Ranking variants of a minibinder against a bacterial carrier domain

The target is a bacterial carrier domain-containing protein.

Target sequence: MESDENRRRRVEQALREAIGVVLPTVRPGLVTGDKHLRDLGADSVDRIEIILEVTTRLGVRDPMSSFSDIPDIDALVDRLSQAVRA

Starting binder sequence: SPKDILEYVLLGKLKKSLLKYLDEQAKKHPELTKEIQDKIRKDAKEAKNADEMRAVIIALFKSFKDDDEFWDEYIKHVDMALEIKNKVEEVENQ

The predicted pose of the binder on its target:
């Protein structure tokens, strides 16, 4: 019975780890919720690879097309948290 | 095994789709050099599972200069690879 708050924290940590795998030169302090992944230097391939890495870690099976048009990291964490709950 | 046959067939469809796209784009995108094309074709031929095929998809789409144009096609092929992995896992769990 994981709380919504704990789920969100777990999702955020998984996303931060995925960013570190795909974009190893990005300093963790630059990864803030108001940033789009492109603001961290991610091209389109990097963005999909980050989402694939995090969804694999979380057991999320939603298609990659369901994660398009997400404006920033906070919104991505929210969307992933919804996918984990479902 | 039934799992191996399913995977082989589904990978074949994905490989065909990706290589058709490569052939079409090579006509209009000089950044897709012969060296890049030859490597993509070789790696696609040798790929034995969805994860290996995803690496081939990444390599192709990383080679384009302007990747915003290719976003929809990249997502399409990644989703095809994910579907293969999911279907294979479904058979394994039966």
């Amino acid at each position: 019975m994981e709380s919504d708050e704990n789920r969100r924290r777990r999702v955020e940590q998984a996303l931060r780890e995925a960013i570190g795998v795909v974009l190893p030169t990005v300093r963790p302090g630059l990864v803030t919720g108001d940033k789009h992944l492109r603001d961290l230097g991610a091209d389109s391939v990097d963005r999909i690879e980050i989402i694939l890495e995090v969804t694999t870690r979380l057991g999320v099976r939603d298609p990659m097309s369901s994660f398009s048009d997400i404006p920033d990291i906070d919104a991505l964490v929210d969307r992933l948290s919804q996918a984990v709950r479902a | 095994s039934p799992k191996d046959i399913l995977e082989y067939v589904l990978l074949g469809k994905l490989k065909k789709s990706l290589l058709k796209y490569l052939d079409e784009q090579a006509k209009k995108h000089p950044e897709l050099t012969k060296e890049i094309q030859d490597k993509i074709r070789k790696d696609a031929k040798e790929a034995k599972n969805a994860d290996e095929m995803r690496a081939v998809i990444i390599a192709l789409f990383k080679s384009f200069k302007d990747d915003d144009e290719f976003w929809d096609e990249y997502i399409k092929h990644v989703d095809m690879a994910l579907e293969i992995k999911n279907k294979v896992e479904e058979v394994e769990n039966q």

All structures here are predicted, and every verdict on binding is computed from their interfaces rather than measured.

What happens when the binder changes from Y to R at position 8? Prediction: binding is about unchanged. Neither side chain at this helix 1 site keeps contact with the target. The starting binder remains the parent sequence, the best design so far, on which each mutant is built and against which it is judged.

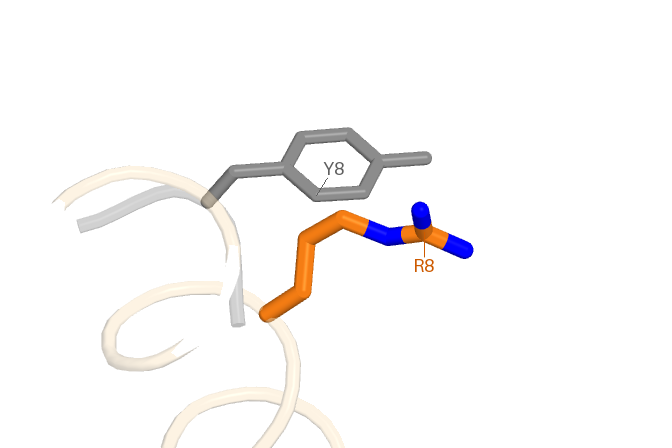
Y to R at position 8, with the old side chain gray and the new one orange; target residues, blue in other close-ups, are too distant to appear. In every panel, a dashed line is a polar contact in that particular model; the text goes by what most predictions agree on, which may be fewer bonds.

How does the binder fare with D to G at position 68 and V to M at position 78? Prediction: the mutant ranks lower. In the parent sequence, both residues lie on helix 4, where D68 grazes target S44 and V78 rests against target I48 and L52. The mutant cannot be placed reliably on the target, and the effects of its replacements cannot be separated.

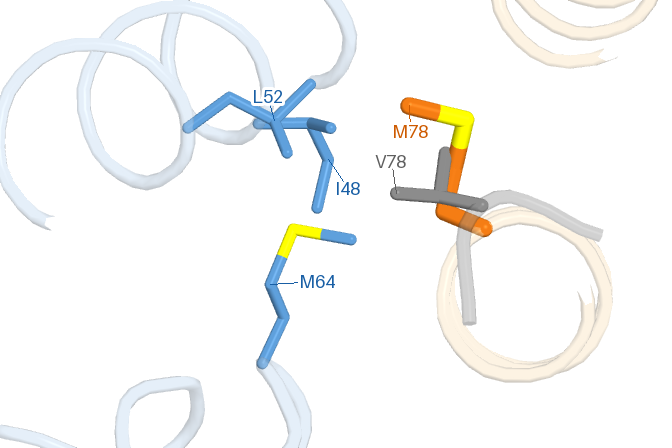
V to M at position 78, with target I48, L52 and M64.

What about D to P at position 67 together with Y to L at position 74? Prediction: binding is greatly improved, and this mutant becomes the parent sequence. On helix 4, D67 hydrogen bonds to target S44 but puts a negative charge near target D43, whereas the uncharged proline only brushes target D43, S44 and V45. L74 gives up the tyrosine's hydrogen bond to target E49, keeps its packing against V45 and I48, and also meets S44.

Nearby, binder K62 switches its salt bridge from target D43 to E49, and binder D68 gains hydrogen bonds to target S44. Relief of charge repulsion and a better nonpolar fit may both contribute, but neither replacement can be credited alone.

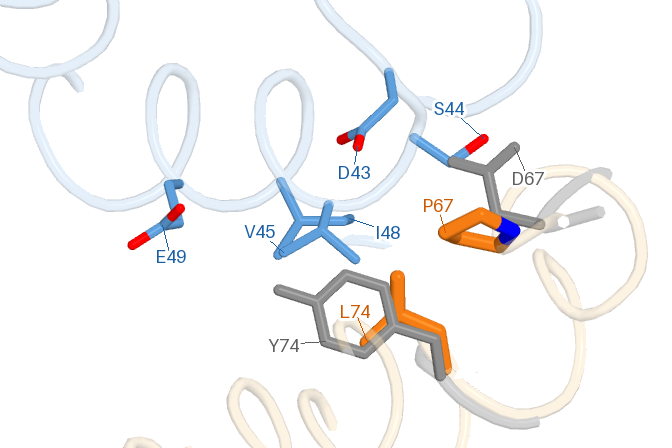
D to P at position 67 and Y to L at position 74, with target D43, S44, V45, I48 and E49.

What follows from D to T at position 79? Prediction: the replacement is severely damaging. From helix 4, D79 lies against target P63 and M64 and hydrogen bonds to the backbone of M64 and S65 and to the S65 side chain. The mutant yields no trustworthy arrangement of the complex. Threonine, neutral and shorter in reach, probably cannot reproduce the carboxylate's hydrogen bonds.

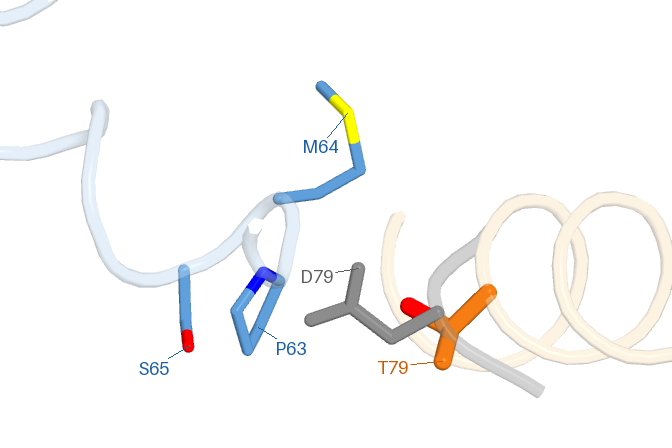
D to T at position 79, with target P63, M64 and S65.

How does E to Y at position 89 compare? Prediction: it is tolerated, without displacing the parent sequence. E89, late in helix 4, forms a salt bridge with R61 in a target loop, and tyrosine leans against that arginine instead. The packing may make up for the lost charge pair.

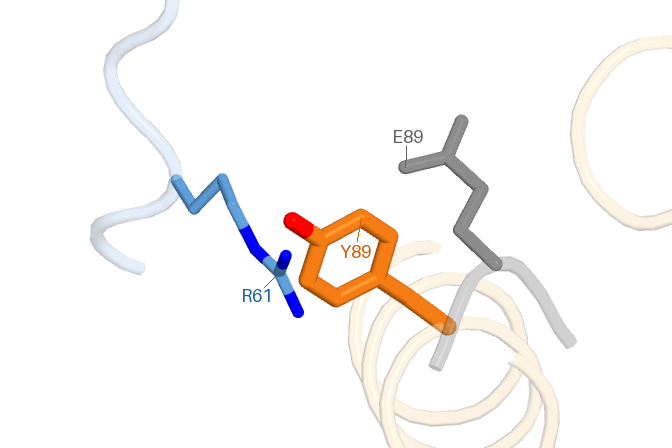
E to Y at position 89, with target R61.

What does E to K at position 90 do? Prediction: binding is essentially unchanged, so the parent sequence stands. Neither residue at this helix 4 site engages the target steadily. Binder N86 stops packing against target R61, at no evident cost.

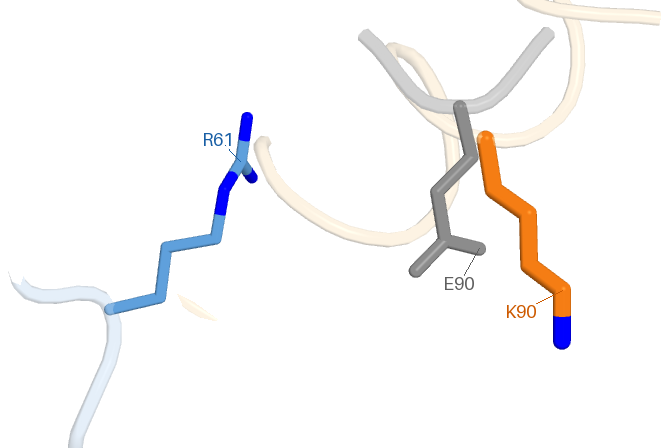
E to K at position 90, with target R61.

And E to Q at position 90? Prediction: this replacement is harmless, and is not kept. Glutamine also makes no lasting target contact, which suggests that charge matters little here.

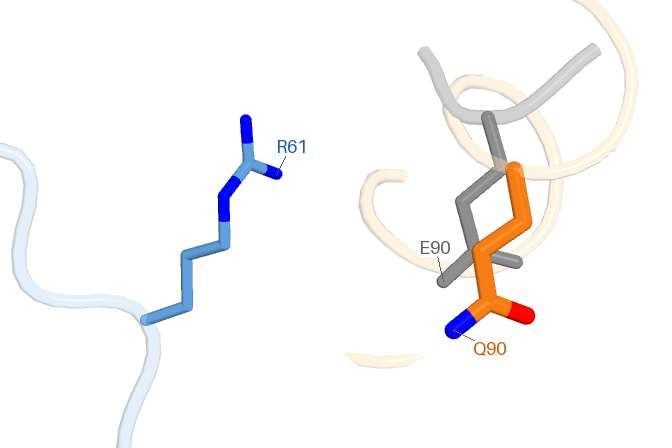
E to Q at position 90, with target R61.

What is the effect of V to Y at position 78? Prediction: binding is sharply reduced. V78 sits against the nonpolar patch of target I48, L52 and M64, and the mutant has no dependable placement on the target. Tyrosine is probably too bulky, a reading that also fits the earlier mutant containing M78.

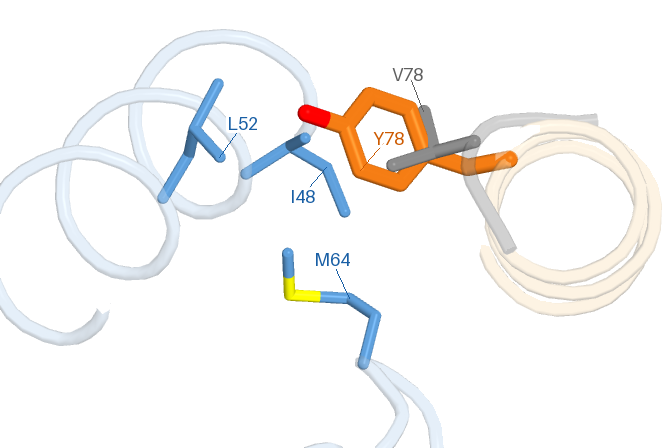
V to Y at position 78, with target I48, L52 and M64.

Where does E to D at position 89 rank? Prediction: about level with the parent sequence, which stays. The shorter acid retains the salt bridge to target R61 and also presses against it, so side chain length seems unimportant here.

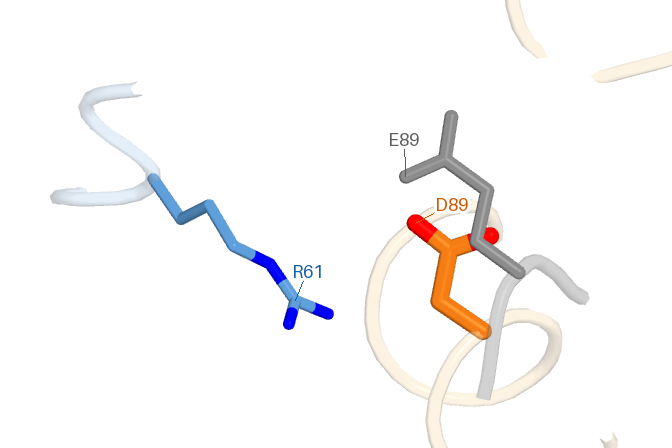
E to D at position 89, with target R61.

What comes of R to L at position 54? Prediction: the replacement is advantageous and joins the parent sequence. Both side chains reach from helix 3 to target L52, and leucine plausibly suits that nonpolar neighbour better than a charged arginine does. However, binder V78 loses contact with target L52, and binder L82 with target M64, so the contacts alone do not explain the gain.

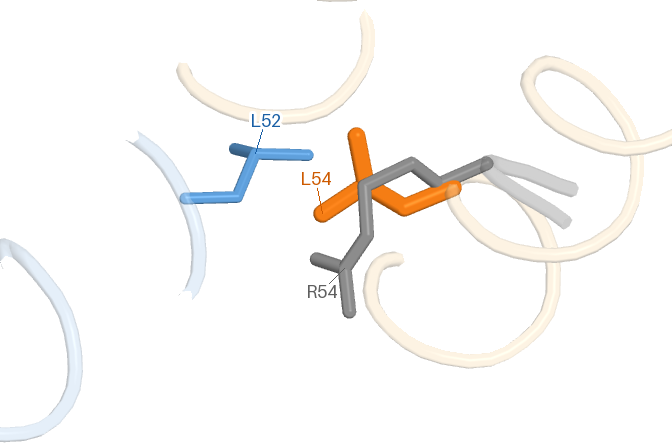
R to L at position 54, with target L52.

How does the binder respond to D to L at position 68? Prediction: the replacement is very harmful. D68 hydrogen bonds to both the backbone and side chain of target S44, while leucine merely skims that residue. Binder W71 also loses contact with target S68. The missing hydrogen bonds, which a hydrocarbon side chain cannot supply, are the likely cause.

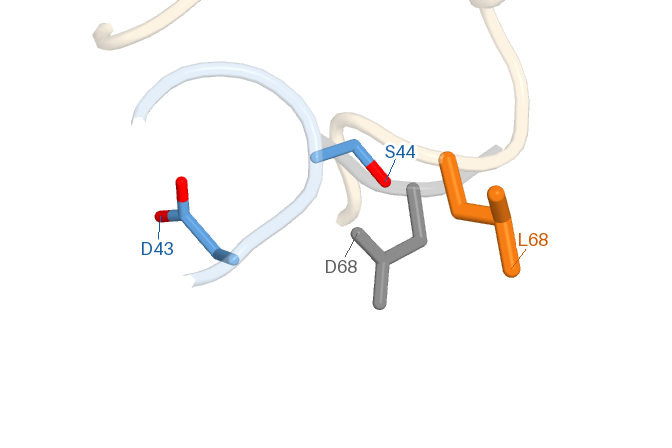
D to L at position 68, with target D43 and S44.

What happens with W to E at position 71? Prediction: the mutant ranks higher and becomes the parent sequence. The tryptophan on helix 4 spreads across target S44, R47, I48 and S68. Glutamate still touches target S44, adds a hydrogen bond to it and forms a salt bridge with R47. Binder I75 and V78 also regain packing against target I48 and L52, respectively. Matched polar partners appear to be worth more here than broad aromatic contact.

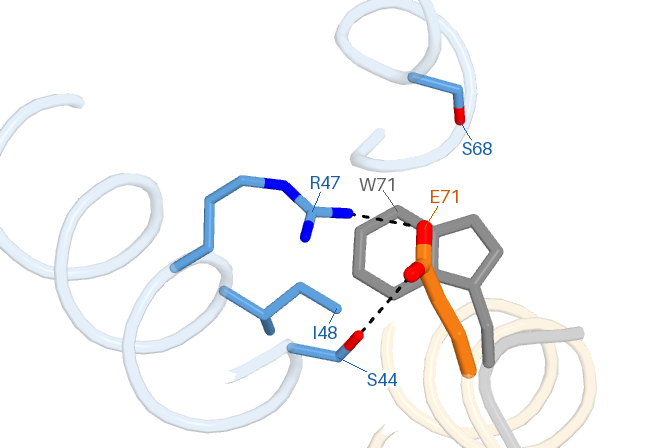
W to E at position 71, with target S44, R47, I48 and S68.

What about L to K at position 82? Prediction: it is tolerated, and the parent sequence keeps leucine. L82 on helix 4 contacts target L52, whereas lysine lies against target P63 and hydrogen bonds to the backbone of D62. These loop contacts may offset the lost nonpolar one.

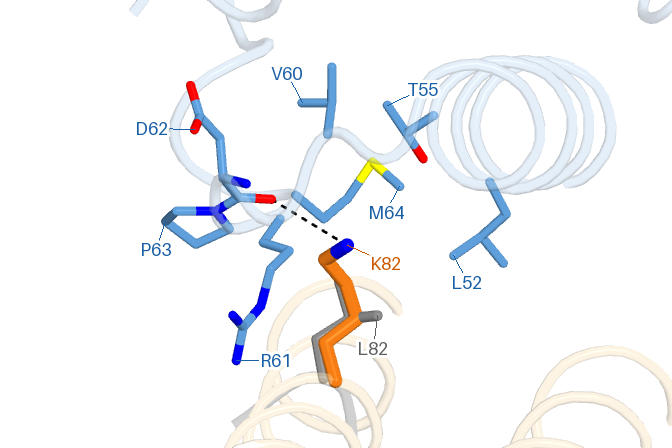
L to K at position 82, with target residues including L52, D62 and P63.

How do F to I at position 61 and L to F at position 82 fare together? Prediction: the mutant ranks far lower. Binder position 61, on helix 3, has only glancing contact with target V45 either way. F82 keeps target L52 and adds P63, but binder I58 loses target V45 and binder V78 loses target L52. The larger ring may disturb neighbouring packing, or the smaller I61 may alter the binder's own fold; either replacement could be responsible.

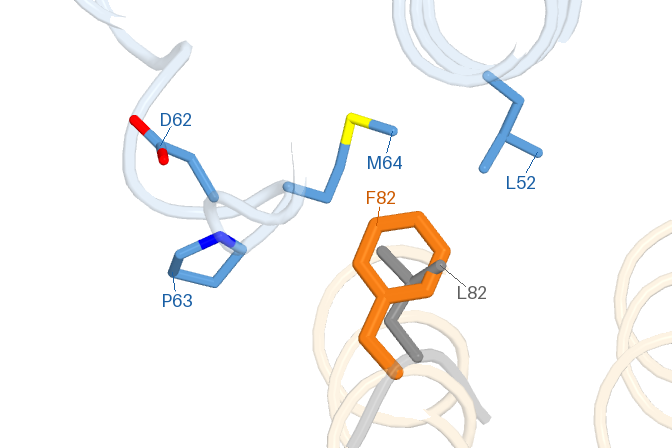
L to F at position 82, with target L52, D62, P63 and M64.

What does N to Y at position 86 do? Prediction: binding is about unchanged, and N86 stays. This helix 4 asparagine hydrogen bonds to the backbone and side chain of target R61, while tyrosine preserves only the packing against it. Those bonds seem dispensable, or the ring compensates for them.

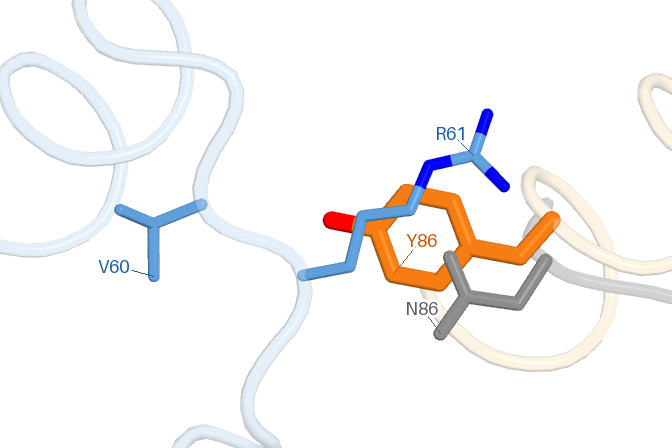
N to Y at position 86, with target V60 and R61.

Where does P to R at position 67 rank? Prediction: roughly alongside the parent sequence, which retains proline. Both residues lie against target D43 and V45, and arginine adds a salt bridge to D43. The contacts do not explain why that pairing brings no gain.

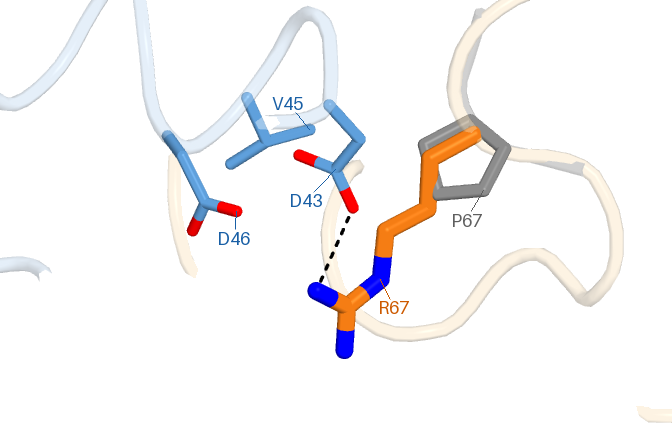
P to R at position 67, with target D43, V45 and D46.

What follows from D to E at position 23 with E to D at position 90? Prediction: the pair is harmless, and is not carried forward. Position 23 on helix 1 has no persistent target contact with either acid. D90 forms a salt bridge with target R61, which E90 only grazes, but exposed charge pairs often contribute little.

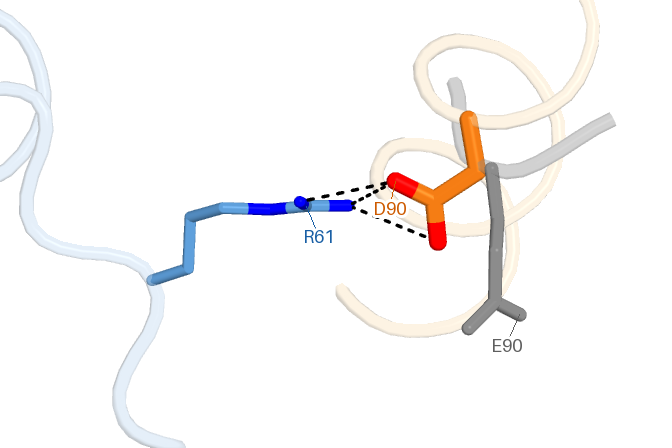
E to D at position 90, with target R61.

What is the effect of K to S at position 62? Prediction: binding is much the same, and the parent sequence stands. K62 on helix 3 rests on target V45 and forms a salt bridge with E49. Serine scarcely reaches target V45, and binder V78 loses target L52. The lysine's contacts appear to be optional.

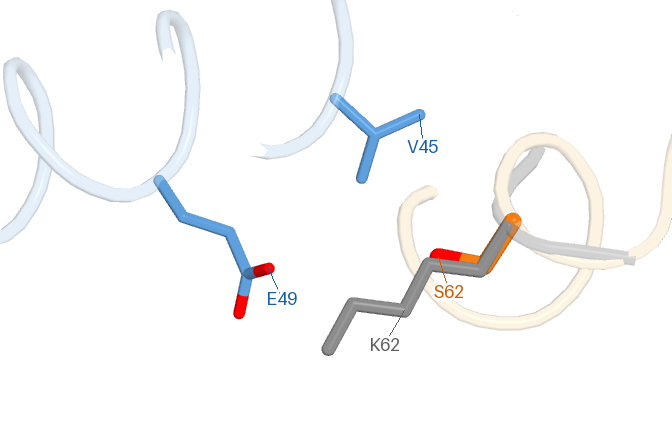
K to S at position 62, with target V45 and E49.

How does K to T at position 62 with V to I at position 78 compare? Prediction: the combination is tolerated, leaving the parent sequence in place. Threonine drops the salt bridge to target E49 and hardly meets V45. I78 adds target I48 to the valine's contacts with L52 and M64, while binder L54 loses target L52. These changes may cancel, or each may be small.

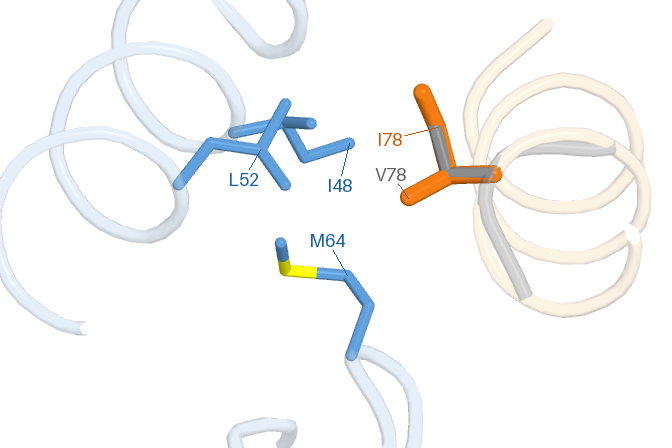
V to I at position 78, with target I48, L52 and M64.

The best design overall carries R to L at position 54, D to P at position 67, W to E at position 71 and Y to L at position 74. Its predicted binding is greatly improved over the start, and its interface is modelled with confidence.

Final binder sequence: SPKDILEYVLLGKLKKSLLKYLDEQAKKHPELTKEIQDKIRKDAKEAKNADEMLAVIIALFKSFKDPDEFEDELIKHVDMALEIKNKVEEVENQ

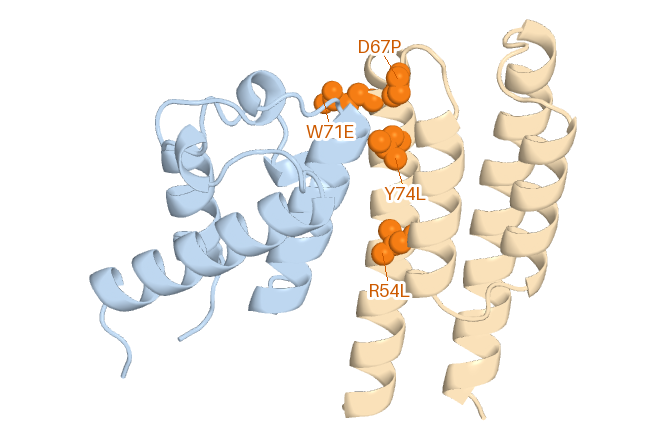
The final complex, with the target pale blue, the binder pale orange and side chains that differ from the start as orange spheres.

Against this target, the predictions favor aliphatic side chains on binder helices 3 and 4, flanked by well-placed acids. Binder L54, I58, L74, I75, V78 and L82 cover target V45, I48, L52 and M64. Among the binder's acids, D68 bonds to target S44, E71 to target S44 and R47, and D79 to the target backbone at M64 and S65. Binder position 67 does about equally well with proline or arginine, position 82 accepts lysine, and positions 62, 86, 89 and 90 tolerate the alternatives tried.

The predictions argue against giving up the aspartates at binder positions 68 and 79, or placing a bulky residue at 78, where valine or isoleucine fits. With less certainty, because the evidence comes from paired replacements, they also disfavor an acid at binder position 67 beside target D43, and the combination of I61 with F82 in the binder.